# Side-chain changes in a minibinder against a TRZ/ATZ family protein

A phenylalanine stands out on the target surface considered here, the only residue that a helix contributes to a site otherwise built from strands and loops. The target is a TRZ/ATZ family protein from Eubacteriales, or possibly one domain of it, and the binder is a helical miniprotein of 68 residues. All structures are computed, and every outcome reflects a predicted interface rather than a measurement.

Target sequence: MIKVDTKDIEILKTLNAGDIVSISGTIYTARDAAHKKIFALMKDNEPLPFPLQNSFVYYTGATPAKDGEPYGSCGPTTSKRMDVYTPDMLDAGLKGIIGKGARTRAVVDAIKRNGAVYFVAIGGAGAFYKSAIKSAEVIAFPELLSEAVTKLEVEGFECVVGVDSKGNDIFNK

Starting binder: SKADEELKAAIRVLIPMIREAAKQGEGEGSFEFLLAVLEANAKKHPRVERDLSTELRRLRRVVDRAAQ

The two are predicted to dock like this:
């Protein structure tokens, strides 16, 4: 298992599409509503409420956490719905993206030009991903409830490289 | 070898996750794609393919039924 530490951005350029990886470190959650709010701030040149530069974003909105657990079941949501926002986020310094399903060419091109990586998590496996989460803290848009931007610390988040930093794409062979 | 053991461990972690996703009827077929990735990885390493062939064939049947 190739180990990816979210603090080690330089490892991203060594990954190849189809690689099986284990991600550990800080990941921020954002799905549809959070992306819309982030994009609006970016268009207005307003400060973002979380560090986008060199960050990893996971497209998820968890179920409620059980007592004593830091986070709920958190399977990936459909990445293509974020495609309209994604090139601008990558151009602003986002480096890691975790979701499910294929991306449009505009997103693949933005991944390549920014040396980023798109990871594919397993849809329907949210209970497995919950066990990788060691802590969770809502840091932006708490009014979005399950879609609030949440800072996660993860250990052993297993997924596959969908699009590598060279633009190779497992969905477009 | 150490590389073979690491790849087997990686595939074994993902097998139950893909199985669960297939049983949930996850709509976009991402579990099918990820299984194909696991099969391709195992095939490049003869010892890994040999050791995991039964597990991967069983998983393939589950995934194929879910895709119907």
């Amino acid at each position: 298992m190739i180990k990816v530490d979210t603090k080690d951005i330089e490892i991203l350029k060594t990954l190849n599409a189809g690689d099986i990886v284990s991600i550990s470190g800080t990941i921020y959650t954002a799905r549809d509503a959070a992306h819309k709010k982030i994009f609006a701030l970016m268009k207005d040149n307003e400060p973002l409420p979380f560090p986008l530069q060199n960050s990893f974003v996971y497209y998820t909105g968890a179920t409620p956490a059980k007592d004593g657990e830091p986070y709920g079941s958190c399977g990936p949501t459909t990445s293509k719905r974020m495609d309209v926002y994604t090139p601008d986020m990558l151009d602003a310094g986002l480096k890691g993206i975790i979701g499910k399903g294929a991306r449009t060419r505009a997103v693949v091109d933005a991944i390549k030009r920014n040396g980023a990586v798109y990871f594919v998590a397993i849809g329907g496996a949210g209970a497995f991903y919950k066990s990788a989460i060691k802590s969770a803290e809502v840091i932006a848009f708490p009014e979005l409830l399950s879609e609030a931007v949440t800072k996660l610390e993860v250990e052993g988040f297993e997924c596959v490289v969908g699009v590598d930093s060279k633009g190779n794409d497992i969905f477009n062979k | 070898s150490k590389a073979d053991e690491e790849l087997k461990a990686a595939i074994r972690v993902l097998i139950p996750m893909i199985r669960e996703a297939a049983k949930q009827g996850e709509g976009e077929g991402s579990f099918e794609f990820l299984l194909a990735v696991l099969e391709a990885n195992a095939k490049k390493h003869p010892r890994v393919e040999r050791d995991l062939s039964t597990e991967l064939r069983r998983l393939r049947r589950v995934v194929d039924r879910a895709a119907q």

That phenylalanine is the target's F128. The binder's first helix lies across it and the target's M1, I20 and I122, while the second helix covers G18, V120, V160, I170 and F171. The loop joining these helices reaches the target's T78 and K100. Each trial alters the binder and is compared with the parent, the best design so far.

## 1. A10L and E26S

With A10L and E26S, the design ranks far lower and is discarded. In the parent, A10 of the first helix packs against the target's M1 and I20, and loop residue E26 forms a salt bridge with K100. The variant cannot be placed reliably on the target. Leucine may overfill the space around alanine, and serine gives up a charge pair, but their effects cannot be separated here.

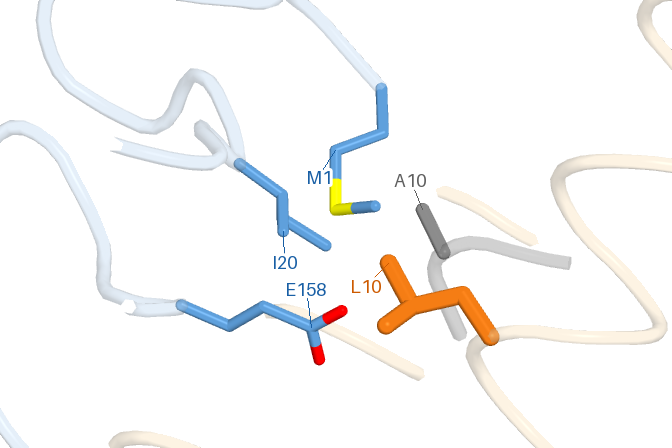
A10L beside target M1, I20 and E158, with the old side chain in gray, the new one in orange and target residues in blue. Here and below, any dashes link polar atoms that lie close in one sampled model; the text follows the consensus of the predictions, so the two can differ.

## 2. E26K

E26K leaves the ranking about level, so the parent stays. Glutamate pairs with the target's K100 and rests against G123 and G124, whereas lysine makes no lasting contact. The salt bridge thus appears dispensable. This casts suspicion on A10L in the first trial, although neither change there is tested alone.

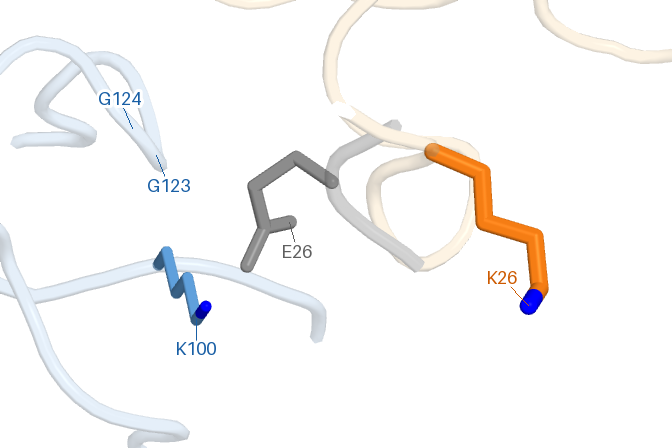
E26K near target K100, G123 and G124.

## 3. A21Y

A21Y ranks much lower and is dropped. A21, in the first helix, only grazes the target loop from I122 to G124, and the tyrosine variant has no dependable bound arrangement. The helix probably passes too close to this loop to admit an aromatic ring.

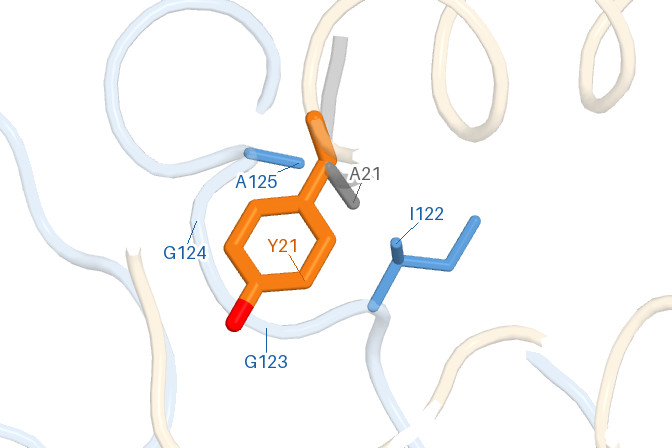
A21Y against target I122, G123, G124 and A125.

## 4. F33N and L34E

Introducing F33N and L34E gives a far lower rank, and the parent is retained. In the second helix, F33 covers the target's I170 and F171, and L34 sits against V120, I122 and V160. With both replaced, no convincing complex is predicted. Burying an amide and a carboxylate against nonpolar groups is costly, which plausibly explains the result, though the share of each is unknown.

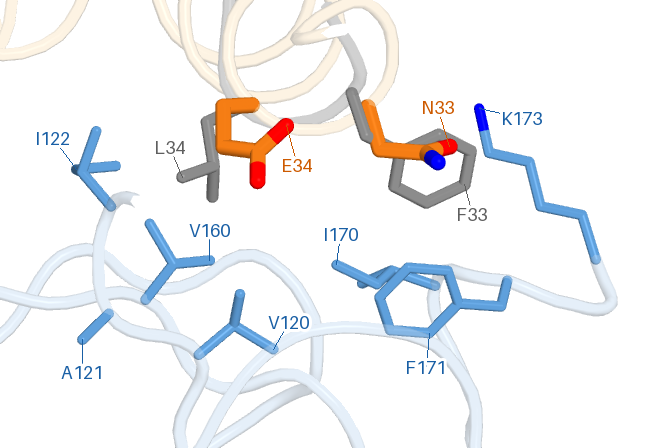
L34E and F33N facing target V120, I122, V160, I170 and F171.

## 5. F31H

F31H ranks higher and becomes the parent. At this second-helix position, phenylalanine has no consistent target contact, and the smaller, more polar histidine merely brushes I122 and G123. The binder's A21 also settles against the target's G124. These modest differences do not clearly explain the gain.

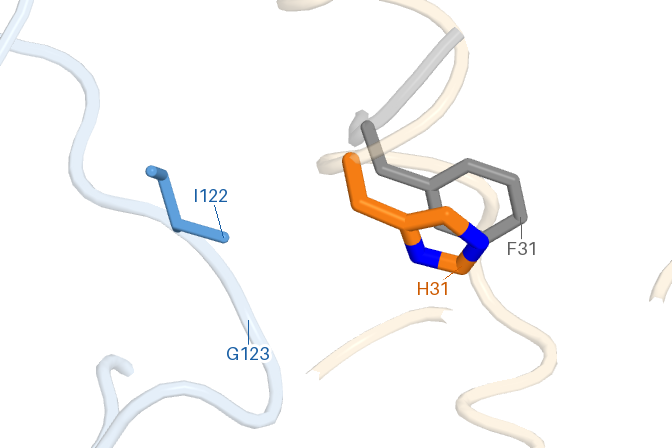
F31H near target I122 and G123.

## 6. L14T

The design ranks far lower with L14T, which is set aside. L14, in the first helix, packs against the target's I20 and E158, while threonine scarcely reaches I20 and I122. A new hydrogen bond from the binder's E26 to the backbone of target G124 does not compensate. Being shorter, more polar and less suited to a helix, threonine probably leaves this hydrophobic surface poorly covered.

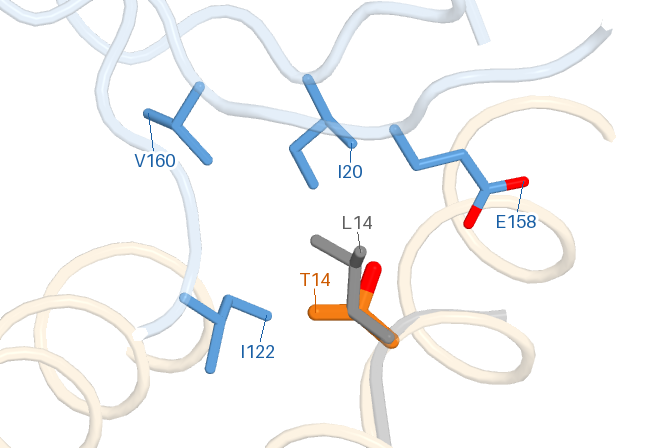
L14T among target I20, I122, E158 and V160.

## 7. S30G and V37A

Together, S30G and V37A rank higher, and both are carried forward. Loop residue S30 touches the target's K100 and hydrogen-bonds to the backbone of G123; glycine gives up both and just grazes F171. In the second helix, V37 lightly touches G18, V160 and I170, whereas alanine packs directly on G18.

The first helix also changes its contacts. E6 gains a salt bridge with the target's K3, L7 meets M1, and I11 replaces A10 and L14 against I20. Smaller side chains may let the binder seat differently, but this trial credits neither change individually.

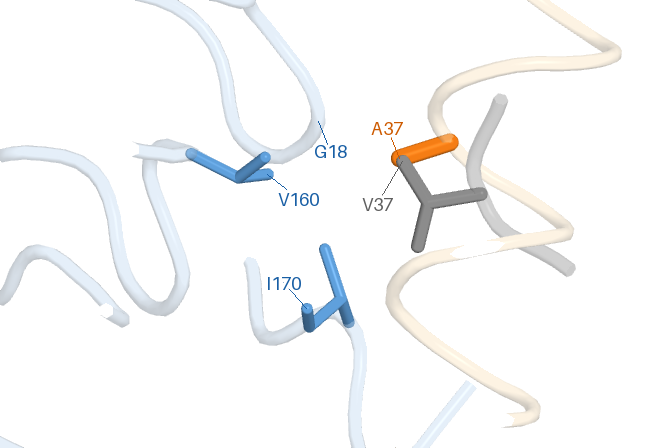
V37A opposite target G18, V160 and I170.

## 8. V13R

V13R moves the design higher and joins the parent. Valine at this first-helix position packs against the target's F128. Arginine keeps that contact and adds a salt bridge with E158, while the binder's L14 also reaches F128. Arginine seems suited to this mixed surface, offering a hydrocarbon stem to the ring and a positive tip to the acid.

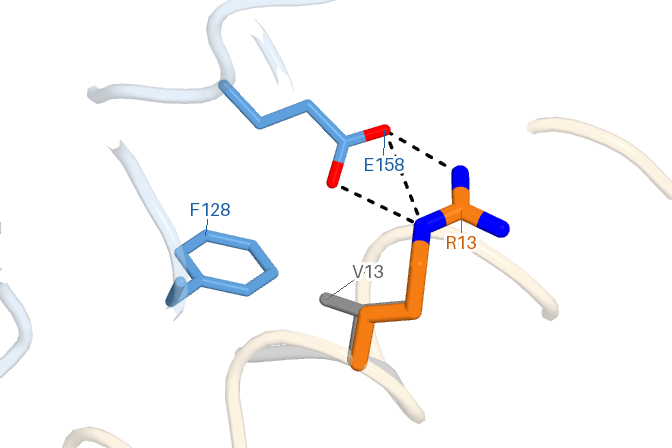
V13R beside target F128 and E158.

## 9. A21G and E26D

A21G with E26D ranks about the same, and neither is adopted. Glycine, like alanine, only skims the target loop around G123, and aspartate preserves the salt bridge with K100. Along the first helix, E6 loses the target's K3, while P16 takes over from R13 against F128. These exchanges appear to have little net effect.

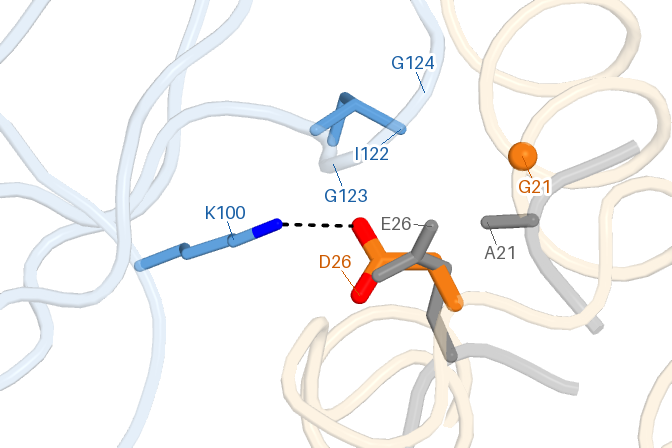
E26D and A21G near target K100, I122, G123 and G124.

## 10. E6R and R13E

The charge reversals E6R and R13E rank much lower and are not kept. Position 6 loses its salt bridge with the target's K3, and arginine there hardly touches M1. E13 still packs on F128, but now brings a negative charge close to E158. Repulsion there is a likely contributor, since the previous trial loses the K3 bridge without penalty, but neither reversal is isolated.

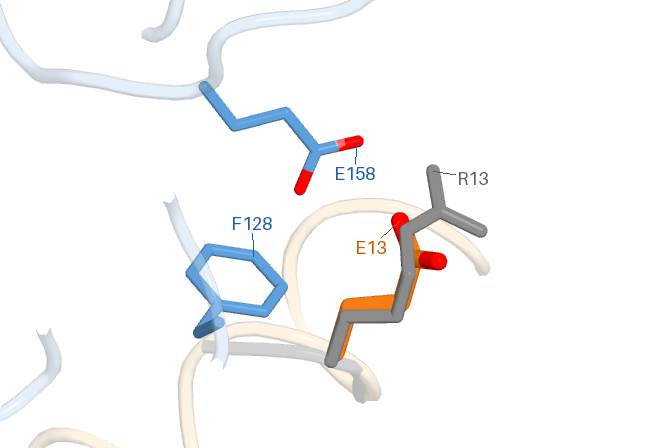
R13E beside target F128 and E158.

## 11. E26D and R47E

The ranking is essentially unchanged by E26D and R47E, and the parent stands. Aspartate again pairs with the target's K100, and position 47, in the third helix, makes no regular target contact with either charge. The hydrogen bond from the binder's E28 to target T78 disappears at no evident cost.

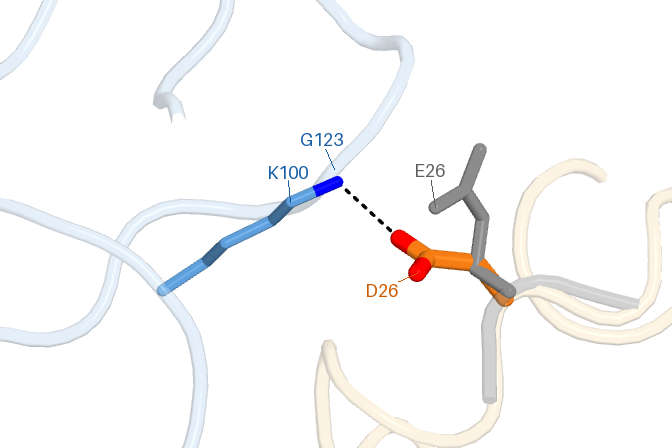
E26D near target K100 and G123.

## 12. A37V

Restoring valine through A37V ranks far lower, so alanine remains. Alanine packs only on the target's G18, whereas valine also engages V160 and I170. Meanwhile, the binder's E6, L7 and R13 lose their contacts with K3, M1 and F128, respectively. Although valine touches more of the target, its branched side chain may prevent close seating over the glycine. This single change supports a role for V37A in trial 7, while leaving that of S30G unresolved.

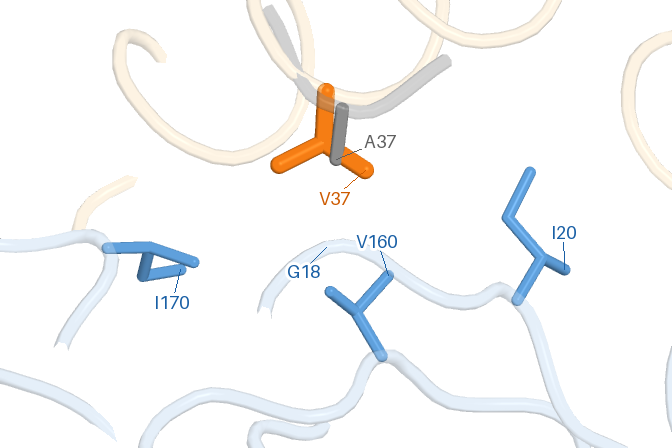
A37V facing target G18, I20, V160 and I170.

## 13. E26D

On its own, E26D ranks level with the parent and is not taken up. Both acids form the salt bridge with the target's K100, suggesting that the binder's loop accommodates either length.

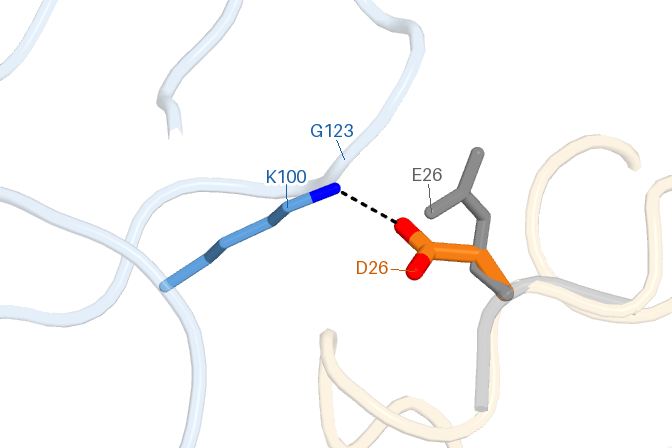
E26D alongside target K100 and G123.

## 14. P16A

P16A makes no appreciable difference to the ranking, and the parent continues. Proline in the first helix has no persistent target contact in this parent, whereas alanine packs on F128. The binder's E20 also reaches that ring, but R13 and L14 leave it. Alanine usually suits a helix better, yet here it seems only to redistribute contacts.

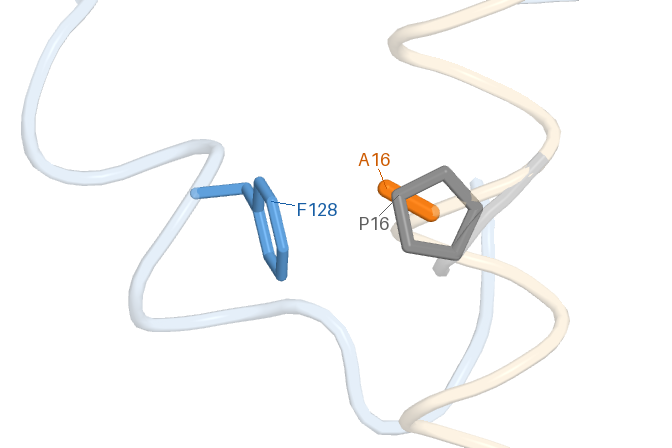
P16A next to target F128.

## 15. R13M and F33Y

Combining R13M and F33Y ranks lower, and both are dropped. Methionine keeps the contact with the target's F128 but cannot form the salt bridge with E158, and the binder's L14 leaves F128. Tyrosine covers I170 and F171 as phenylalanine does. The lost charge pair would fit the decline, although the added hydroxyl could also contribute.

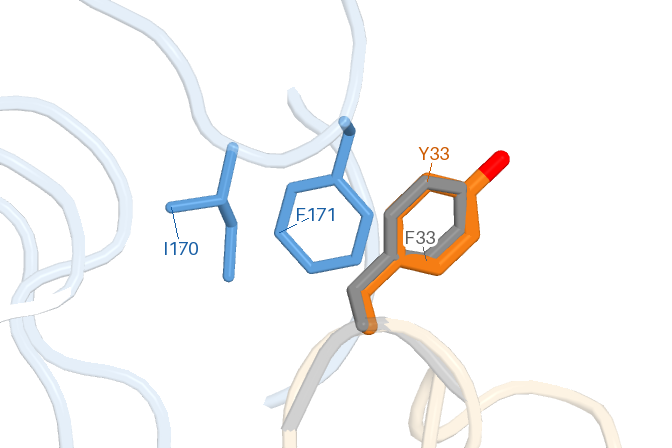
F33Y against target I170 and F171.

## 16. A21G

A21G alone ranks on a par with the parent, which is kept. Alanine lightly touches the target's I122 and G123, and glycine skims G123 and G124, with the same exchanges along the first helix as in trial 9. Given the result with tyrosine, this position appears to need a small residue.

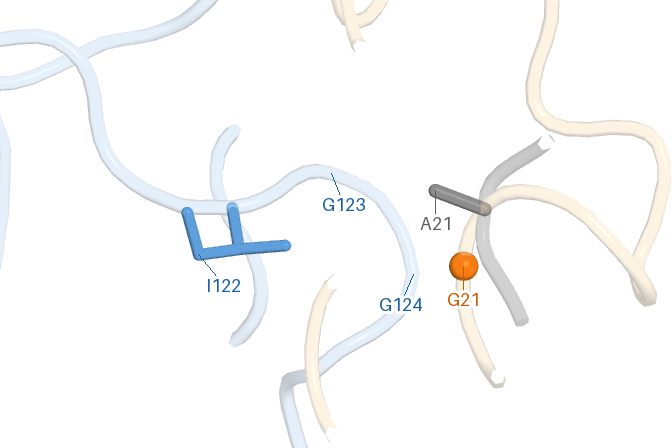
A21G near target I122, G123 and G124.

## The best design and what the target favors

The best design comes from trial 8 and carries V13R, S30G, F31H and V37A. It ranks far higher than the starting binder, and its interface is predicted with confidence.

Final binder: SKADEELKAAIRRLIPMIREAAKQGEGEGGHEFLLAALEANAKKHPRVERDLSTELRRLRRVVDRAAQ

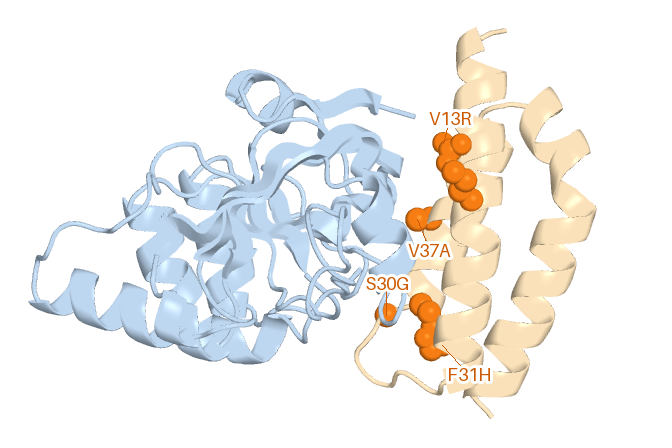
The final complex, with the target in pale blue, the binder in pale orange and side chains that differ from the start as orange spheres.

The predictions favor a hydrophobic center, with binder L14, M17, I18 and L34 gathered around the target's I122, F33 covering I170 and F171, and I11 and L38 against I20. Of these positions, only 14 is tested alone, and it prefers leucine to threonine. Position 13 does best with arginine, which can span F128 and E158. Small side chains are favored where the chains approach closely: alanine at 37 over the target's G18, alanine or glycine at 21, and probably alanine at 10. Histidine is preferred to phenylalanine at 31, while positions 16, 26 and 47 tolerate some variation.

The predictions argue against extra bulk at the close approaches, polar replacements in the hydrophobic center and, probably, a negative charge facing the target's E158.